The target was a Dabb family protein from the Terrabacteria group.

Target sequence: MIRHCAFFRFQPDITEEQIDQLLGGFVALQDQIGGILDITVGRNVSPGGLGRGFDHGIVMDLVNAAAVEAYLEHPLHLAHAETVVSKLEGGLAGALVFDFERTQVDRHD

Starting binder sequence: SQEEKDRILRDFVQKQIIKLIMLMYNLKNKFGMDPDSPEYKAIMAKARDEYKAEKKALKERLAQ

Backbone model:
């Protein structure tokens, strides 16, 4: 299982309502693209000041690496990603993507 | 190793996806193309076909 994380730095004039709609567009893909197990979207609420302007993001779990490939190349994702990029501060520089394989940690008490 | 092969493929896919997204952006915003137009669709279909062919060739090379 792959956890796909994407964090965004939107242009200063993009409103919270517009951002919520853009993030909701990712949530809607779960019903349209196979292999998406879960998706969460939200705002950076870290008090530490290390967000570097990346104030919003998504966390998506996909069943495997093949599902990640299928998601990334899907026409609906490409179209939505293009719309999101058009609203980012600095274009692609306003996106931080981090994918990792989820590790099961033994927590035997 | 299989881990190195997976990383090489992942890096290729990520770079190609970015190229496709930027192509869509440029067609709309630099050239004013309607995404529903035949011209836009033909360009994007060709770009996606090229991506798929390159991905297939890379997967074959990594399987050797």
């Amino acid at each position: 299982m792959i956890r796909h994380c994407a964090f965004f730095r939107f242009q200063p004039d993009i409103t919270e309502e517009q951002i919520d709609q853009l993030l909701g567009g990712f949530v809607a893909l779960q019903d349209q693209i196979g292999g998406i197990l879960d998706i969460t979207v939200g705002r950076n609420v870290s008090p530490g000041g290390l967000g570097r302007g990346f104030d919003h993001g998504i966390v998506m779990d996909l069943v495997n690496a093949a599902a990640v490939e299928a998601y990334l190349e899907h026409p609906l994702h490409l179209a939505h990603a293009e719309t999101v990029v058009s609203k980012l501060e600095g274009g692609l520089a306003g996106a931080l993507v981090f994918d990792f394989e989820r590790t099961q940690v033994d927590r035997h008490d | 190793s299989q881990e190195e092969k997976d990383r090489i493929l992942r890096d290729f896919v990520q770079k190609q996806i970015i190229k496709l997204i930027m192509l869509m952006y440029n067609l709309k915003n630099k050239f004013g193309m309607d995404p529903d137009s035949p011209e836009y669709k033909a360009i994007m279909a060709k770009a996606r076909d090229e991506y798929k062919a390159e991905k297939k060739a890379l997967k074959e090379r990594l399987a050797q």

All structures and binding effects described here were computed rather than measured.

## Step 1: Gln14Ser and Leu20Met

In the binder's first helix, Gln14 grazed the target's Asp99 and Leu20 rested on its Leu78. Together, Gln14Ser and Leu20Met made for an essentially unchanged binder in the prediction, so the starting design remained the reference, the best so far. Ser14 found no lasting partner, while Met20 still covered Leu78. Elsewhere, binder Arg48 reached the target's Pro75, and binder Ile21 left its Val85. Gln14 probably had little to lose, and methionine could do leucine's hydrophobic work.

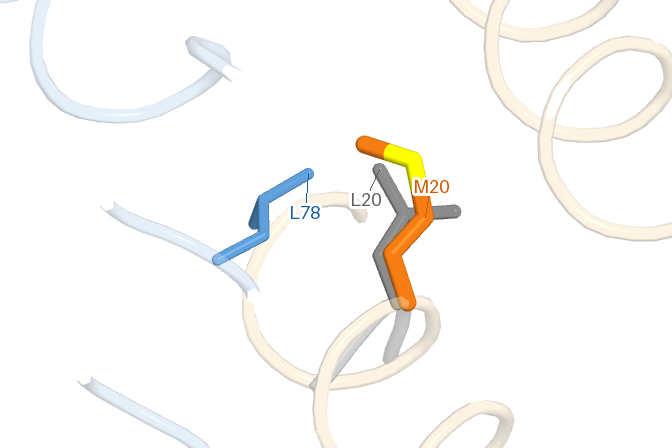
Leu20Met beside target Leu78, with the old side chain gray, the new one orange and target residues blue. Each close-up shows one of several predicted models, with close polar atoms joined by dashes; only those that persist from model to model count as bonds in the text.

## Step 2: Ile17Met

Binder Ile17, in the first helix, lay against the target's Leu72, Glu73 and Leu78. With Ile17Met, the design was expected to bind about as strongly, and the reference stood. Methionine kept the same partners, suggesting that this helical surface accepted a flexible hydrophobic chain as readily as a branched one.

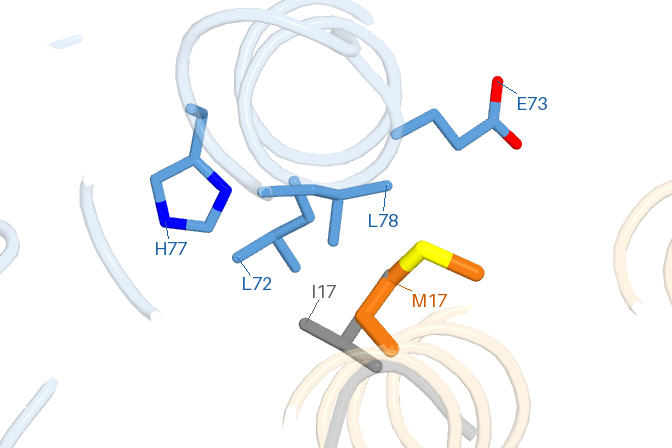
Ile17Met with target Leu72, Glu73, His77 and Leu78.

## Step 3: Ile18Trp and Lys28Ile

Along the first helix, Ile18 touched the target's Leu92, and Lys28 lay against its Glu82 in a salt bridge. With Ile18Trp and Lys28Ile, predicted binding suffered, and the pair was dropped. Trp18 spread across target Leu92, Ala95 and Val97, but Ile28 only brushed Glu82, which gained a hydrogen bond from binder Asn29. The lost charge pair may have outweighed the wider hydrophobic contact, although the two effects were not separated.

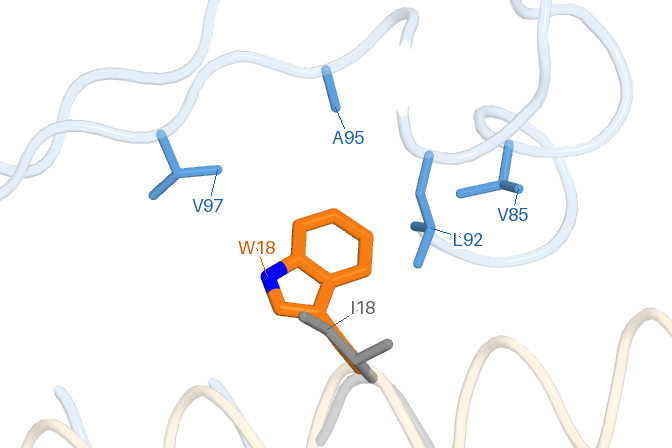
Ile18Trp with target Val85, Leu92, Ala95 and Val97.

## Step 4: Gln14Tyr

In the reference, binder Gln14 had only its glancing contact with the target's Asp99. For Gln14Tyr, computed binding improved, and this design became the reference. Tyrosine packed against target Leu72, Val97 and Asp99 and formed hydrogen bonds with His4 and Asp99, extending the interface onto the target's strands. Its ring and hydroxyl apparently suited a site that combined nonpolar surface with polar partners, which neither glutamine nor serine had exploited.

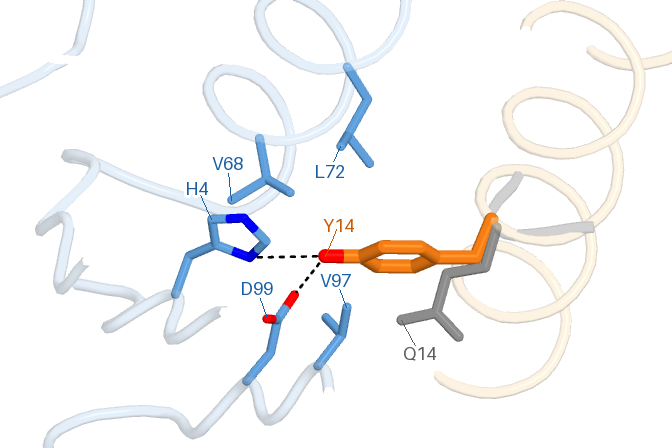
Gln14Tyr with target His4, Val68, Leu72, Val97 and Asp99.

## Step 5: Val13Ala

The neighbouring binder residue, Val13, packed against the target's Glu69. Val13Ala made for a far worse predicted binder and was discarded. Alanine merely grazed target Glu69 and Leu72. Valine's methyl groups had probably filled space along the glutamate's carbon chain, a reminder that charged residues also offer packing surface.

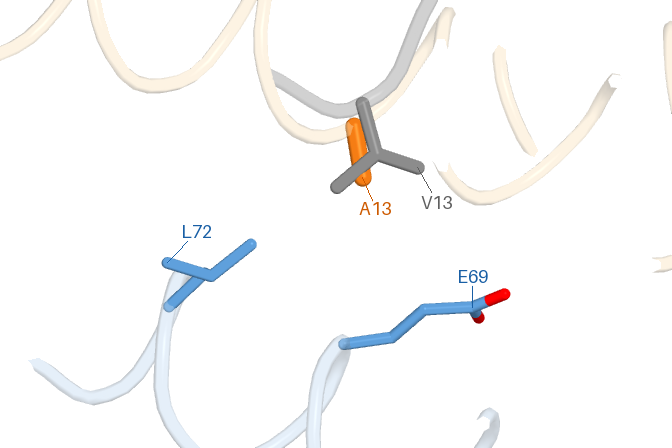
Val13Ala with target Glu69 and Leu72.

## Step 6: Tyr14Arg and Ile17Met

Binder Tyr14 linked the target's Leu72 to its strands, while Ile17 touched Leu72, Glu73 and Leu78. Given Tyr14Arg and Ile17Met, the design was expected to bind much less strongly, and neither was kept. Arg14 held no stable contact, despite the acidic Asp99 nearby. Met17 let go of Leu78, which binder Ile21 picked up. Because Ile17Met alone had been neutral on the earlier reference, losing the tyrosine was the likelier cause.

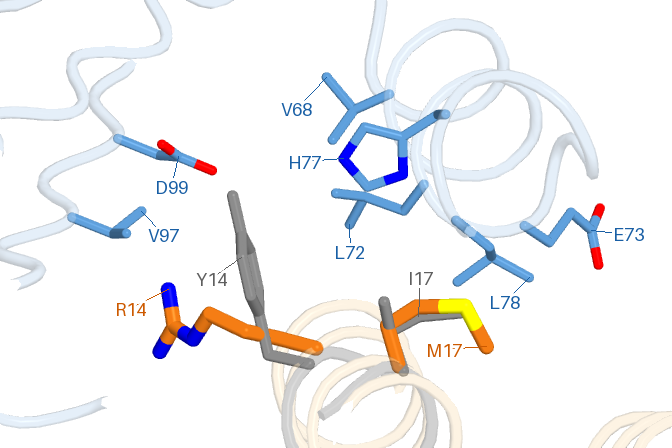
Tyr14Arg and Ile17Met with target Val68, Leu72, Glu73, His77, Leu78, Val97 and Asp99.

## Step 7: Met24Tyr

Further along the first helix, Met24 covered the target's Leu78, Ala79 and Glu82. With Met24Tyr, modelled binding suffered badly, and the reference was retained. Tyrosine had the same neighbours, but binder Ile17 lost Leu78 and binder Tyr51 lost its hydrogen bond to target Glu73. A bulky, rigid ring may have shifted the binder enough to loosen contacts some distance away.

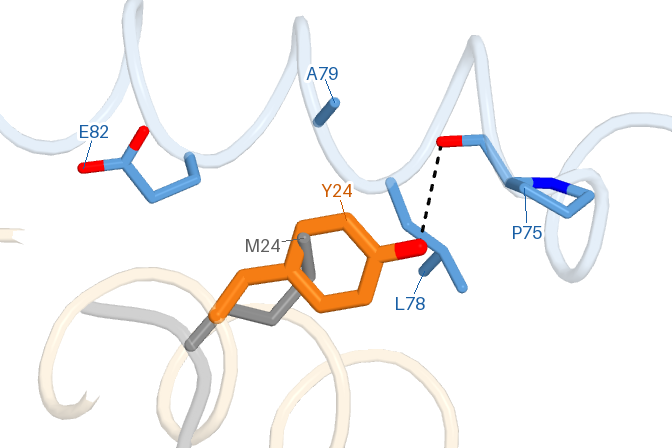
Met24Tyr with target Pro75, Leu78, Ala79 and Glu82.

## Step 8: Arg10Lys

Arg10, early in the binder's first helix, had no persistent contact with the target. For Arg10Lys, predicted binding was about level with the reference, which stayed in place. Lysine was equally unengaged, so exchanging one positive side chain for another probably mattered little here.

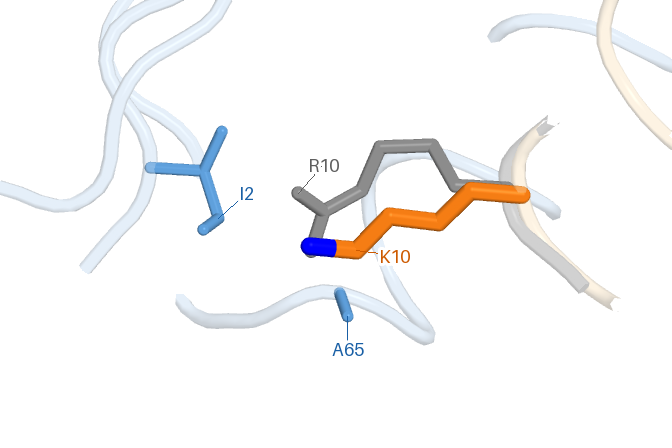
Arg10Lys with target Ile2 and Ala65.

## Step 9: Leu9Ala and Val13Asn

Binder Leu9 skimmed the target's Glu69, against which Val13 packed more fully. Leu9Ala with Val13Asn made for a worse binder in the prediction, and both were set aside. Ala9 fell out of contact, while Asn13 still lay against Glu69. A polar amide may have fitted less well than valine, though the shortened side chain at position 9 could also have contributed.

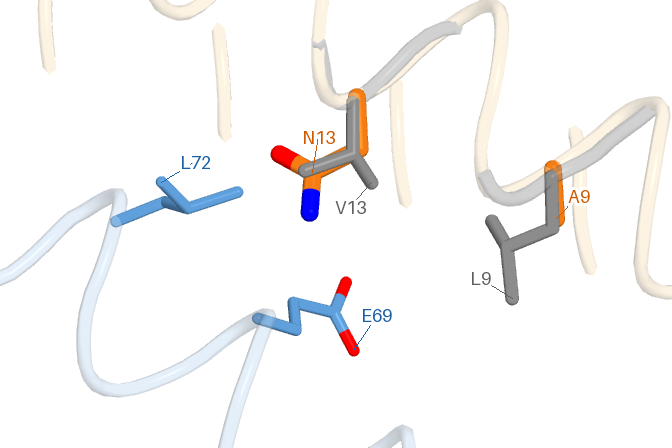
Leu9Ala and Val13Asn with target Glu69 and Leu72.

## Step 10: Lys28Tyr

Binder Lys28 formed a salt bridge with the target's Glu82 and packed along it. Carrying Lys28Tyr, the design was expected to bind far less strongly and was not pursued. Tyrosine made no sustained contact with the target. Together with step 3, this suggested that the position needed lysine's reach and positive charge.

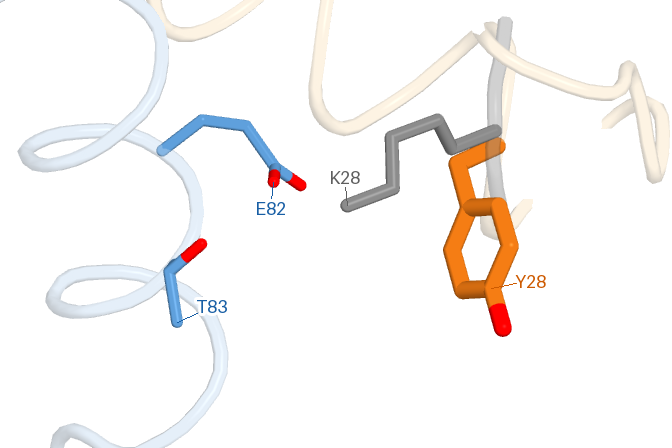
Lys28Tyr with target Glu82 and Thr83.

## Step 11: Arg10Gln and Ile21Phe

Binder Arg10 was free of the target, whereas Ile21, in the same helix, sat against the target's Ala81 and Glu82. With Arg10Gln and Ile21Phe, computed binding suffered severely, and the reference held. Gln10 just reached target Ala65, and Phe21 lay on Leu78 and Ala81. Binder Leu20, Met24 and Tyr25 lost their packing on Leu78, Ala79 and Glu82, respectively. That pattern pointed to crowding by the ring, although Ile21Phe was never tried alone.

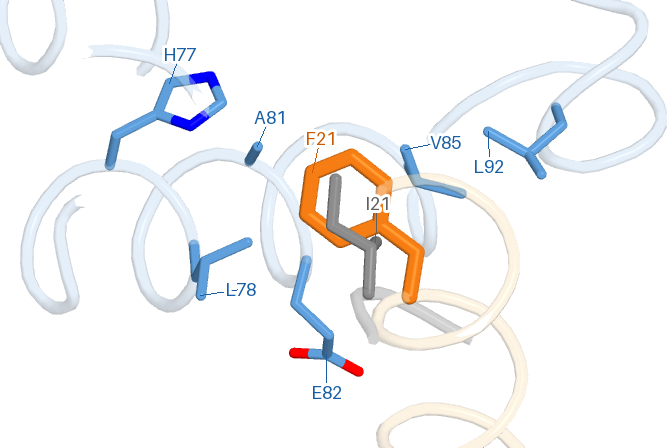
Ile21Phe with target His77, Leu78, Ala81, Glu82, Val85 and Leu92.

## Step 12: Met44Val and Lys56Ala

Met44 and Lys56 belonged to the binder's second helix, and neither had a regular partner on the target. For Met44Val with Lys56Ala, predicted binding improved, and both entered the reference. The new residues also stayed clear of the target, but binder Arg48 gained a hydrogen bond to the backbone of target Glu73. The helix may have settled differently; the contacts did not reveal which substitution mattered, or how.

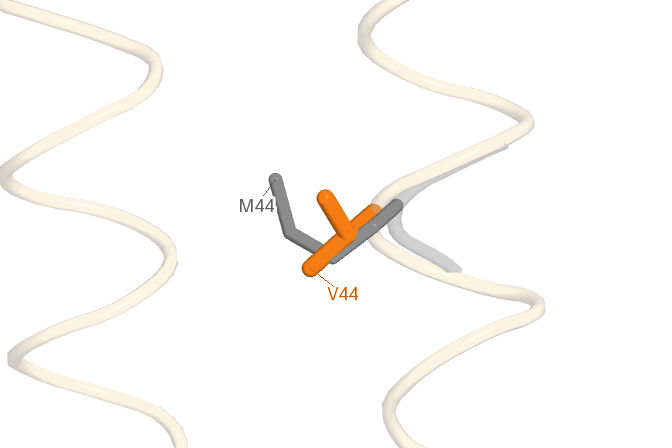
Met44Val, with no target residue near enough to be drawn.

## Step 13: Met24Gln and Tyr25His

Binder Met24 covered the target's Leu78, Ala79 and Glu82, and Tyr25 lay on its Glu82 and Ser86. Met24Gln with Tyr25His made for a better predicted binder, which became the reference. Gln24 packed on Leu78 and Glu82 and hydrogen-bonded to the Leu78 backbone. His25 kept the tyrosine's partners and added a hydrogen bond to Glu82. The pair probably suited this partly polar patch by supplying donors without the bulk introduced in step 7, though neither could be credited alone.

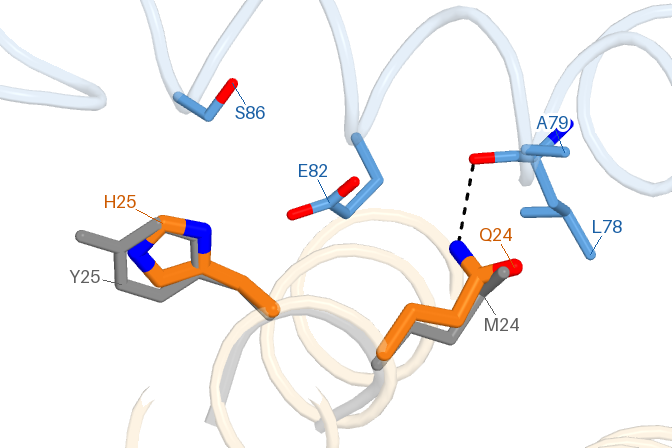
Met24Gln and Tyr25His with target Leu78, Ala79, Glu82 and Ser86.

## Step 14: Leu20Tyr and Lys59Tyr

Binder Leu20 rested on the target's Leu78, and Lys59, in the second helix, formed a salt bridge with its Glu69. With Leu20Tyr and Lys59Tyr, the design was expected to bind much less strongly, and both were rejected. Tyr20 stayed on Leu78, while Tyr59 offered Glu69 a neutral hydrogen bond. The missing charge was a plausible cost, as was the extra bulk at position 20.

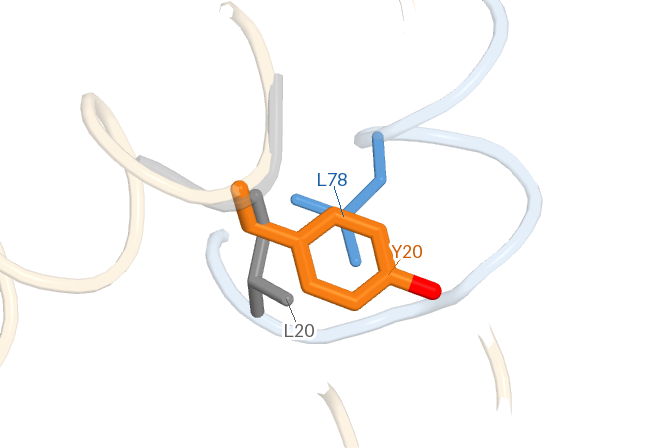
Leu20Tyr beside target Leu78.

## Step 15: Arg48Pro and Lys52Asp

From the second helix, Arg48 bonded to the target's Glu73 backbone and packed on Pro75, while Lys52 lightly touched Glu73. With Arg48Pro and Lys52Asp, modelled binding suffered greatly, leaving the reference unchanged. Pro48 lost both partners, Asp52 placed a negative charge near Glu73, and binder Gln24 lost its bond to the Leu78 backbone. Charge repulsion and proline's tendency to disrupt helices could each have contributed.

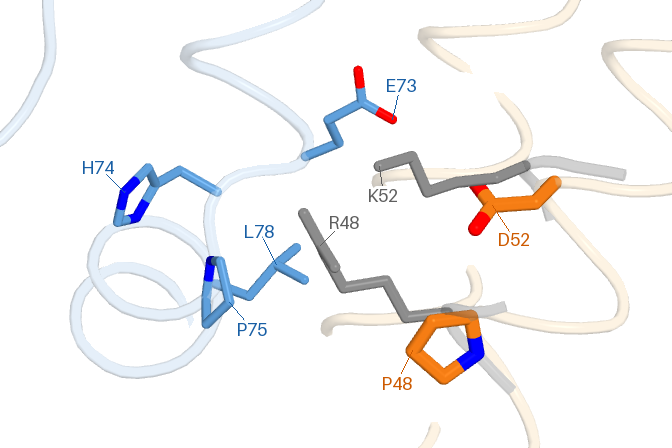
Arg48Pro and Lys52Asp with target Glu73, His74, Pro75 and Leu78.

## Step 16: Leu20Lys and Tyr51Trp

Binder Leu20 touched the target's Leu78, and Tyr51, in the second helix, packed against Glu73 and hydrogen-bonded to it. For Leu20Lys with Tyr51Trp, predicted binding fell far below the reference, and the pair was abandoned. Lys20 remained on Leu78, but Trp51 disengaged. Although binder Ile18 regained target Leu92, Tyr14 lost its bond to His4 and its packing on Asp99, and Gln24 lost its backbone bond. Removing the hydroxyl and placing a charge against leucine may both have unsettled the interface.

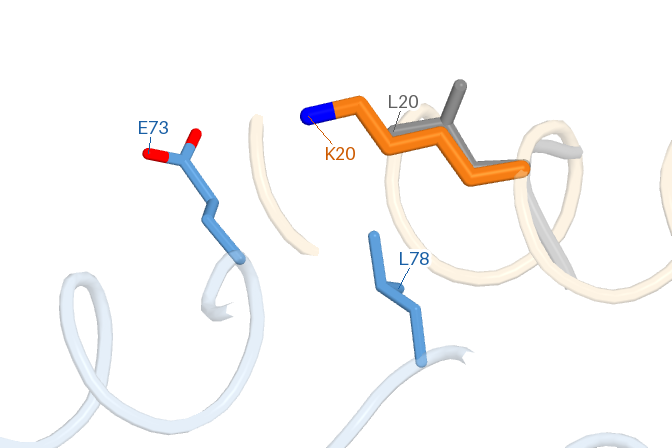
Leu20Lys with target Glu73 and Leu78.

## Step 17: Leu20Ile

Binder Leu20 still lay against the target's Leu78. Leu20Ile made for a practically unchanged binder in the prediction and was not adopted. Isoleucine preserved the contact, and binder Arg48 also reached Leu78. As with methionine in step 1, a similarly sized hydrophobic side chain seemed sufficient.

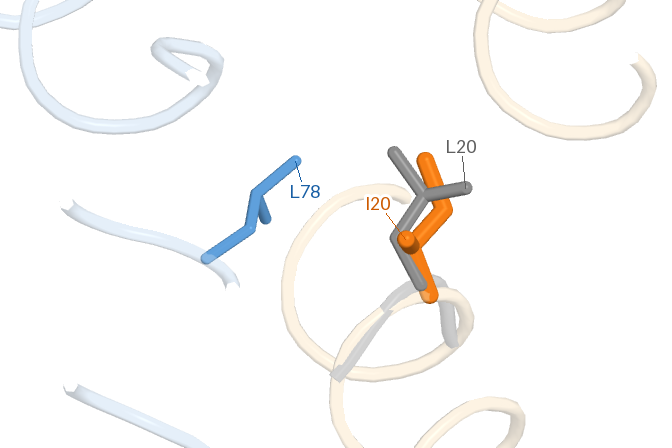
Leu20Ile beside target Leu78.

## What the target favored

The best design came from step 13 and carried Gln14Tyr, Met24Gln, Tyr25His, Met44Val and Lys56Ala. It was predicted to bind far better than the starting design, with a confidently modelled interface.

Final binder sequence: SQEEKDRILRDFVYKQIIKLIMLQHNLKNKFGMDPDSPEYKAIVAKARDEYKAEKAALKERLAQ

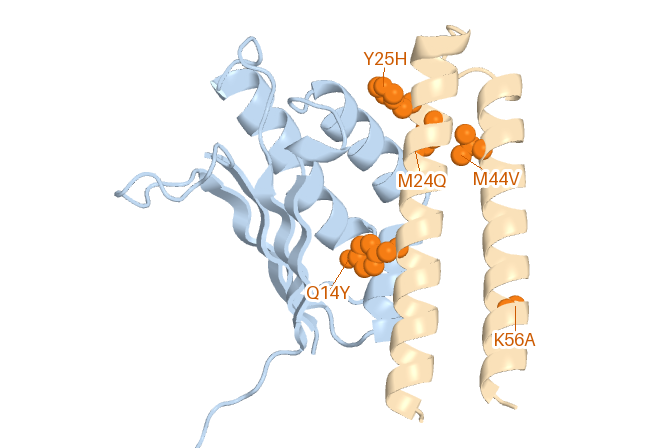
The final complex, with the target pale blue, the binder pale orange and the side chains that differ from the start as orange spheres.

The predictions favored a snug first helix, with valine at binder position 13 against target Glu69 and medium-sized hydrophobic residues at 17, 20 and 21 along the target's Leu72, Leu78, Ala81 and Val85. Binder Met22 covered target Leu92 but was never varied. Tyrosine at 14, reaching the target's His4, Val97 and Asp99, gave the clearest individual gain.

Around that core, the predictions favored hydrogen-bond donors and positive charges facing the target's glutamates: binder Gln24, His25 and Lys28 around Glu82, and Arg48, Tyr51, Lys55 and Lys59 along Glu73 and Glu69. They argued against shrinking position 13, placing tyrosine at 24, and giving up Tyr14 or Lys28. On the less certain evidence of paired substitutions, they also disfavored a ring at 21, a ring or charge at 20, proline at 48, tryptophan at 51, an acid at 52 and loss of the positive charge at 59.